# Shaping a minibinder against a Sphingobacterium Hpt domain

The binder covers a mostly helical surface of an Hpt domain-containing protein from Sphingobacterium, where methionines lie among polar and acidic side chains beside a short loop. It is a 65-residue minibinder that meets this surface with two helices and the loop between them. All structures and changes in binding described here are predicted, and none is measured.

Target sequence: MNTYNIIDADIIQSNMMNNTEVIKQMISMFLGQGKEDFKALQKLVENKDFAGIKSKAHHIKPTMEYIGASSLRYQFQELENLVTSGAAYTALKSHFTIMERDFKEAMEELEDYASTLS

Starting binder: MSRETRQLISVLKFVIRLMEAGKGFPSPVLAGFIRIHYAIDVRKHGVNPEALRLFLKFEFLYKAM

In silico complex, binder last:
Amino acid sequence: MNTYNIIDADIIQSNMMNNTEVIKQMISMFLGQGKEDFKALQKLVENKDFAGIKSKAHHIKPTMEYIGASSLRYQFQELENLVTSGAAYTALKSHFTIMERDFKEAMEELEDYASTLS
Amino acid sequence: MSRETRQLISVLKFVIRLMEAGKGFPSPVLAGFIRIHYAIDVRKHGVNPEALRLFLKFEFLYKAM
């Protein structure tokens, strides 16, 4: 039974062959590449590179499926929508601040989940 | 060899072992994860012969299902 707010441990289990070793390796790889990708998105937001923001969010969005983070997947889609609709930067930045909080929590949850599998 | 490439090799070995033992089949999500990370690893680190061999074996087994 899943006990996390952002990630879904039951979905991770089913996605990763219900196998502890596969899950641990996926999480380790996700913590590396996922943080790198999110940091790149942060720079695009800071630079007001709207086309870059949309493109990067589009690429990150499906990776949220690996960890069962449906709420984050939705937030990445909403970020794309804000760019497409021509939303003011202040609205986009407000949404992104929430995404930053939730993404940090997801990474902490992944580290905790991996530690329970040791 | 980079730590990232070692991690990719490790996940490939685990998945292949399970498939060959008949102890499960990778979901499309897991297959997508493997394919994306293989592509990223080649771009960042070049072609590693062991990773290539394992990736091709994974693809053969996965497509045979």
């Amino acid at each position: 039974m899943n006990t996390y707010n952002i990630i879904d441990a039951d979905i991770i289990q089913s996605n990763m062959m219900n196998n502890t070793e596969v899950i641990k390796q996926m999480i380790s790889m996700f913590l590396g590449q996922g943080k790198e990708d999110f940091k790149a998105l942060q720079k695009l937001v800071e630079n007001k590179d709207f086309a870059g923001i949309k493109s990067k969010a589009h690429h990150i969005k499906p990776t949220m499926e690996y960890i069962g983070a449906s709420s984050l997947r939705y937030q990445f889609q909403e970020l794309e929508n804000l760019v497409t609709s021509g939303a003011a930067y202040t609205a986009l930045k407000s949404h992104f601040t929430i995404m930053e909080r939730d993404f940090k929590e997801a990474m902490e949850e992944l580290e905790d989940y991996a530690s329970t599998l040791s | 060899m980079s730590r990232e490439t070692r991690q990719l090799i490790s996940v490939l070995k685990f998945v292949i072992r399970l498939m060959e033992a008949g102890k499960g089949f990778p979901s499309p999500v897991l297959a997508g994860f493997i394919r994306i990370h293989y592509a990223i690893d080649v771009r960042k680190h070049g072609v590693n012969p062991e990773a290539l061999r394992l990736f091709l074996k994974f693809e053969f087994l996965y497509k045979a299902m």

## Step 1

What happens when the starting binder takes two replacements, valine 11 to leucine and phenylalanine 14 to lysine?

Prediction: The pair ranks higher and is carried forward. On the binder's first helix, Leu11 keeps valine's contacts with target Gln25 and Met29 and also reaches Val22. Lys14 gives up phenylalanine's contact with target Gln25 but adds a salt bridge to Glu21. Binder Gln7 gains a backbone hydrogen bond with target Gln25, while binder Ser10 stops touching it. Either replacement could account for the gain.

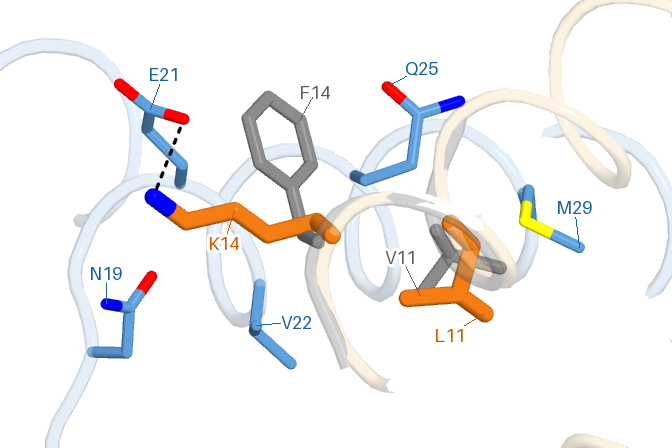
Valine 11 to leucine and phenylalanine 14 to lysine, with old side chains gray, new ones orange, and target residues, including Glu21, Val22 and Gln25, blue. The close-ups each come from a single predicted structure, whose polar contacts are dashed; the text counts only contacts that most of the models share.

## Step 2

How does the binder fare with leucine 11 to methionine and lysine 14 to phenylalanine?

Prediction: It ranks far below the best design so far. No reliable binding arrangement emerges, so the new contacts are unknown. Phenylalanine cannot form a salt bridge with target Glu21, and flexible methionine may fit less snugly than leucine, but their effects cannot be separated.

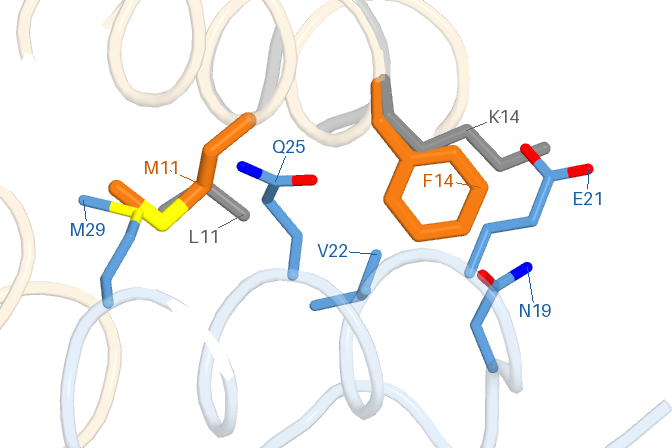
Leucine 11 to methionine and lysine 14 to phenylalanine, near target Glu21, Val22 and Gln25.

## Step 3

What follows from changing lysine 44 to leucine on the binder's second helix?

Prediction: The modelled interface deteriorates, so Lys44 stays. Lysine forms a hydrogen bond with target Gln33 and a salt bridge with Glu36, whereas leucine finds no lasting contact. A purely hydrocarbon side chain seems to offer little to this polar edge.

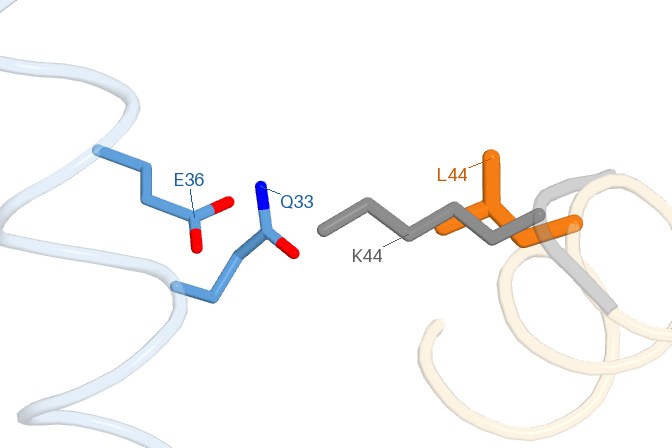
Lysine 44 to leucine, beside target Gln33 and Glu36.

## Step 4

In the binder's loop, what is the effect of serine 27 to valine?

Prediction: This is computed to be strongly unfavorable. Ser27 rests against target Asn15 and forms a hydrogen bond with its backbone. With valine, the binder cannot be placed with confidence, which suggests that the small hydroxyl side chain helps anchor the loop.

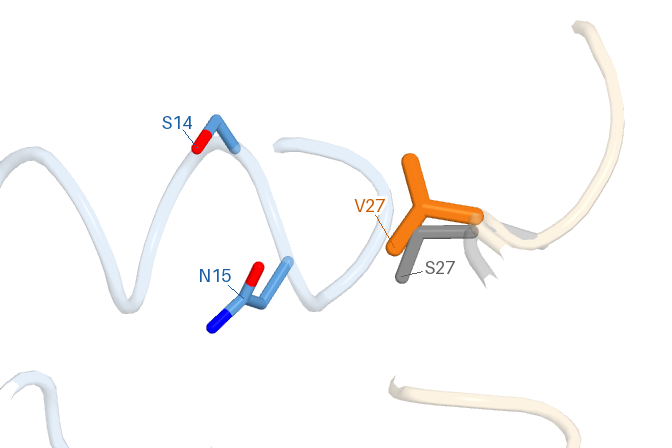
Serine 27 to valine, with target Ser14 and Asn15.

## Step 5

Where does leucine 30 to isoleucine, on the second helix, leave the design?

Prediction: It ranks much lower. Leu30 nestles against target Met16, Met17 and Val22. Isoleucine keeps both methionines but trades Val22 for Asn15, and binder Ser27 loses its own packing against that asparagine. Branching closer to the backbone probably gives the wrong shape for this spot, despite the equal size.

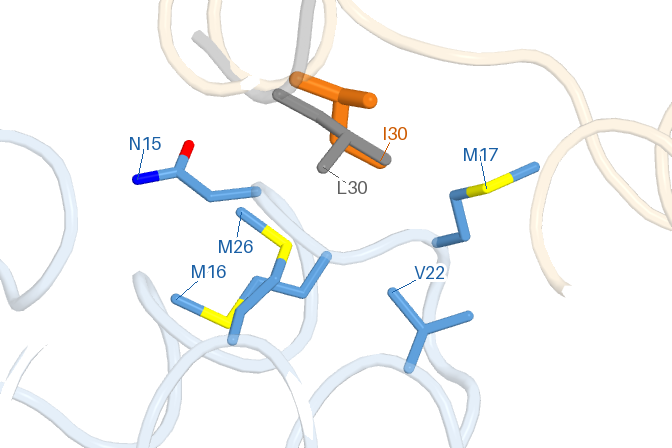
Leucine 30 to isoleucine, among target Asn15, Met16, Met17 and Val22.

## Step 6

Farther along that helix, what does isoleucine 40 to leucine do?

Prediction: The modelled interface improves, and Leu40 is kept. Both side chains lie against target Gln33, so the contacts do not explain the difference. Leucine's greater preference for helices may contribute.

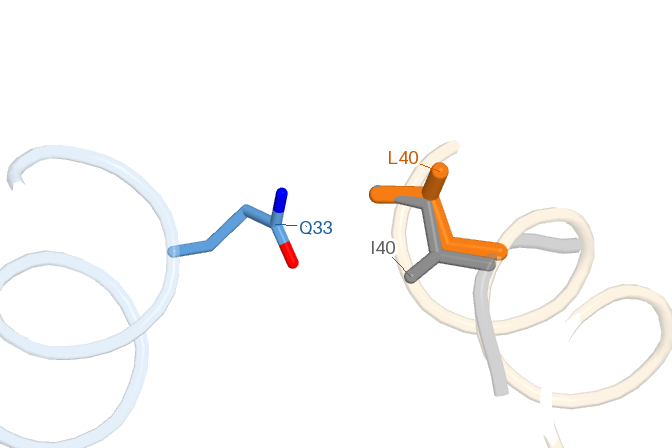
Isoleucine 40 to leucine, next to target Gln33.

## Step 7

How does histidine 37 to methionine, also on the second helix, compare?

Prediction: It ranks higher and becomes part of the best design so far. Like histidine, Met37 touches target Met29 and Gln33. With the partners unchanged, one plausible explanation is that a flexible, nonpolar chain fits against them better than a polar ring.

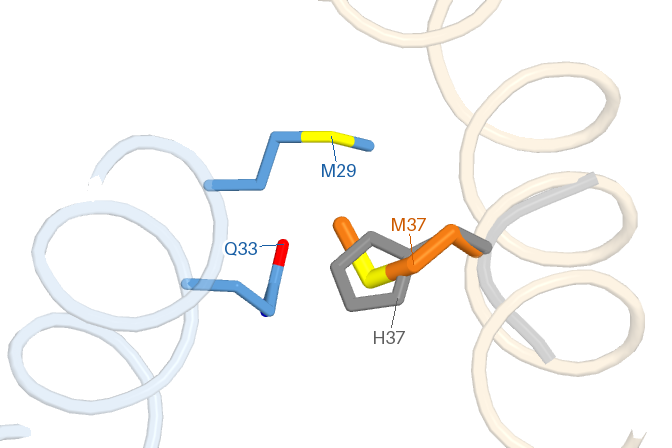
Histidine 37 to methionine, with target Met29 and Gln33.

## Step 8

What results from combining leucine 11 to tyrosine with lysine 44 to tyrosine?

Prediction: The combination is computed to be highly unfavorable. Beforehand, Leu11 touches target Gln25 and Met29, and Lys44 bonds with target Gln33 and Glu36. Afterward, the binder's placement is uncertain. Crowding at position 11, loss of the salt bridge, or both could be responsible.

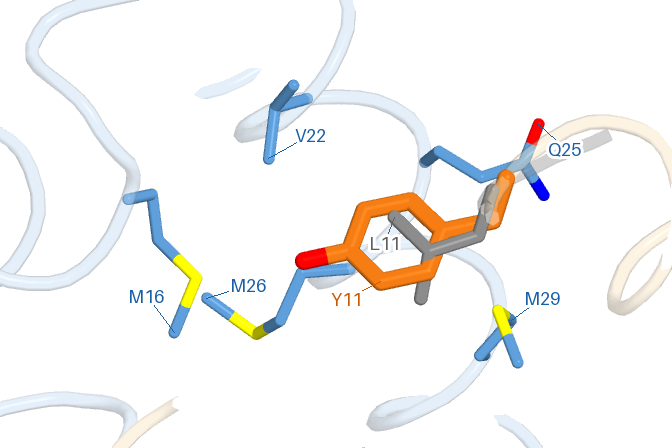
Leucine 11 to tyrosine, near target Val22, Gln25, Met26 and Met29.

## Step 9

What if the replacements are lysine 14 to isoleucine and leucine 30 to tyrosine?

Prediction: The variant ranks far lower and yields no dependable model of the complex. It alters both Lys14's contact with target Glu21 and Leu30's seat on target Met16, Met17 and Val22. Given step 5, a poor fit for bulky tyrosine is plausible, though this pair does not isolate it.

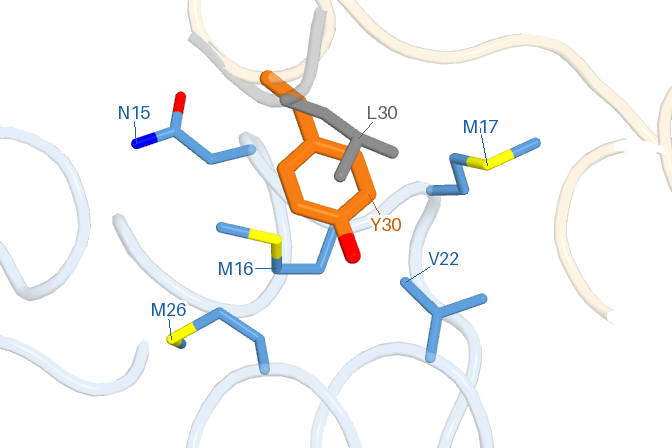
Leucine 30 to tyrosine, among target Met16, Met17 and Val22.

## Step 10

How does the design respond to glycine 32 to isoleucine on the second helix?

Prediction: Its rank falls steeply. Gly32 only grazes target Tyr66, and the isoleucine variant has no well-defined position on the target. So slight a contact explains little, but a branched side chain may crowd the interface or disturb the binder's own fold.

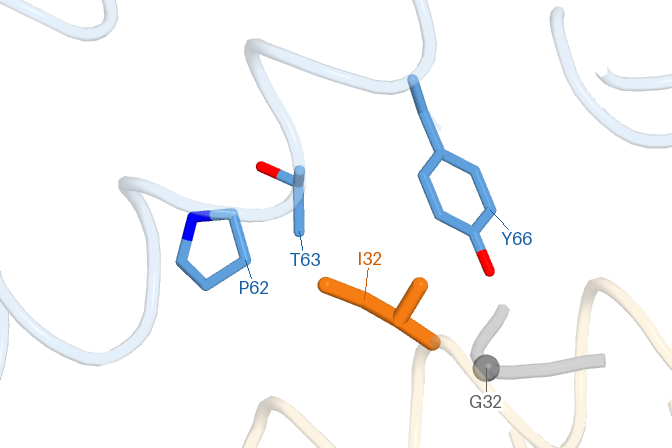
Glycine 32 to isoleucine, with target Pro62, Thr63 and Tyr66.

## Step 11

On the first helix, what comes of leucine 18 to alanine?

Prediction: The modelled interface deteriorates sharply. Leu18 spans Met17 and Asn19 in the target's loop, while alanine reaches only Met17. The longer side chain appears necessary to cover this end of the site.

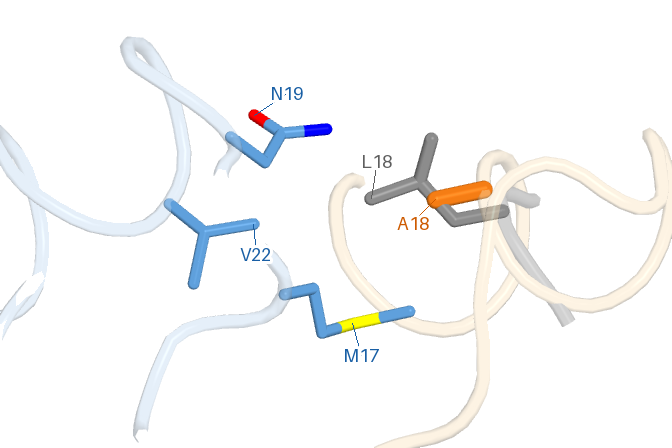
Leucine 18 to alanine, beside target Met17 and Asn19.

## Step 12

How do leucine 11 to alanine and phenylalanine 33 to glutamine fare together?

Prediction: They rank far below the best design so far. Leu11 lies against target Gln25 and Met29, and binder Phe33 against target Met26, Met29 and Tyr66. Without them, no trustworthy arrangement emerges. Losing nonpolar bulk at the center is a likely cause, although each replacement's share is unknown.

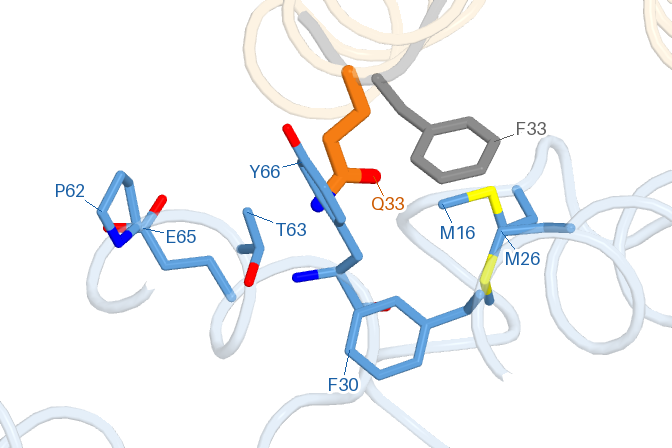
Phenylalanine 33 to glutamine, near target Met16, Met26 and Tyr66.

## Step 13

What is the outcome of glutamate 4 to asparagine with lysine 44 to glutamate?

Prediction: The rank is essentially unchanged, and neither is adopted. Binder Glu4 sits near the similarly charged target Glu36, while Asn4 makes no persistent contact. At position 44, glutamate loses lysine's bonds to target Gln33 and Glu36 and brings a new negative charge near the latter. Relief at one position may offset a cost at the other.

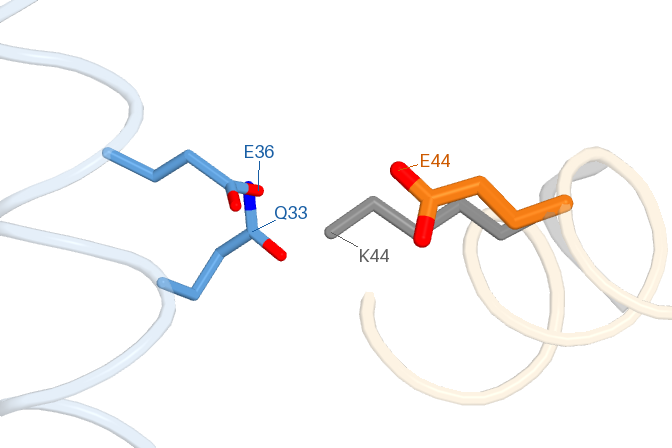
Lysine 44 to glutamate, beside target Gln33 and Glu36.

## Step 14

What does isoleucine 36 to arginine do on the binder's second helix?

Prediction: The replacement is computed to be favorable and is retained. Isoleucine merely brushes target Tyr66. Arg36 lies along target His59, Thr63 and Tyr66 and forms hydrogen bonds with both the side chain and backbone of His59. Its length and polar tip probably let it engage a patch beyond isoleucine's reach.

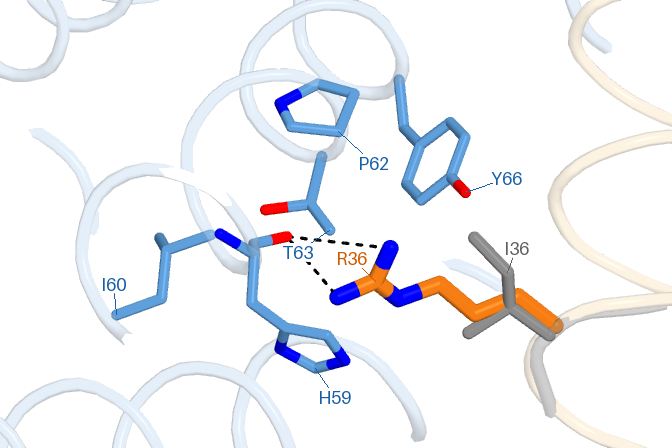
Isoleucine 36 to arginine, with target His59, Thr63 and Tyr66.

## Step 15

Where does a variant with lysine 14 to glutamate and leucine 40 to isoleucine rank?

Prediction: It is about level with the best design so far, which stays in place. Position 14 still touches target Glu21, position 40 still touches target Gln33, and binder Leu11 regains a contact with target Val22. Lys14 no longer shows its salt bridge even before this replacement, which may be why reversing the charge is tolerated. The contacts leave unclear why undoing step 6 brings no net cost.

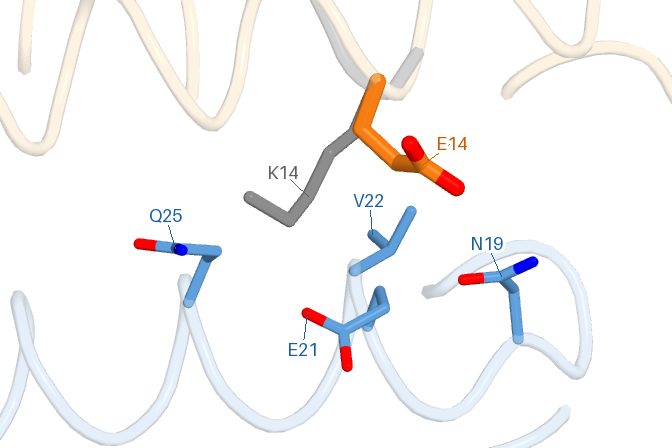
Lysine 14 to glutamate, near target Glu21, Val22 and Gln25.

## Step 16

What happens with glycine 32 to proline?

Prediction: The design ranks much lower. Proline, like glycine, scarcely meets target Tyr66, but other contacts shift. Binder Ser10 loses a hydrogen bond to target Gln25 as binder Gln7 gains a backbone one, and binder Leu30 parts from target Val22. Proline may distort the helix, and both replacements tried here suggest little tolerance for a side chain.

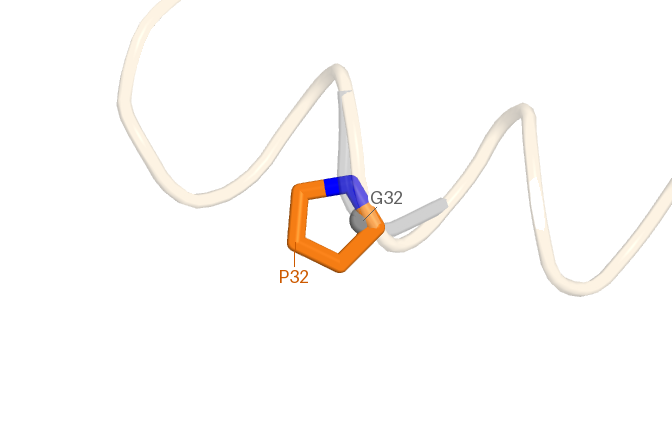
Glycine 32 to proline in the binder.

## What this target wants from a binder

The best design overall comes from step 14 and ranks far above the start, with a confidently predicted interface. It carries Leu11, Lys14, Arg36, Met37 and Leu40.

Final binder: MSRETRQLISLLKKVIRLMEAGKGFPSPVLAGFIRRMYALDVRKHGVNPEALRLFLKFEFLYKAM

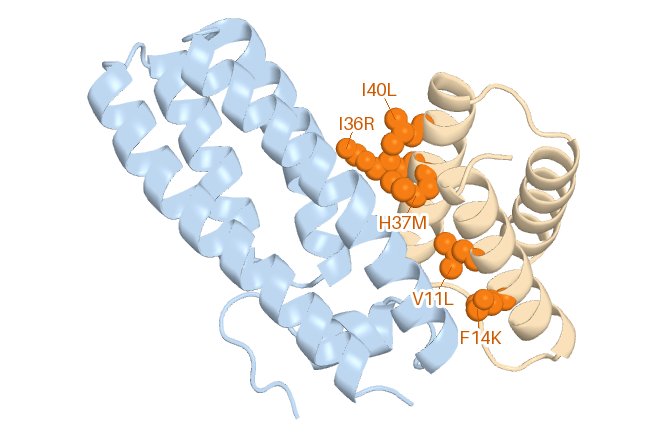
The final complex, with the target pale blue, the binder pale orange and side chains that differ from the start as orange spheres.

The predictions favor a closely fitted nonpolar center over the target's methionines, built from binder Leu11, Leu18, Leu30, Phe33 and Met37, although Leu11 and Phe33 are tested only in paired replacements. Around it, they favor binder Leu40 against target Gln33 and well-placed polar groups: Ser27 for the backbone of target Asn15, Arg36 for target His59, and Lys44 for target Gln33 and Glu36. The charge at binder position 14 appears less decisive.

In the binder, they disfavor shortening Leu18, reshaping Leu30, putting a nonpolar residue at position 27 or 44, and replacing Gly32 with isoleucine or proline.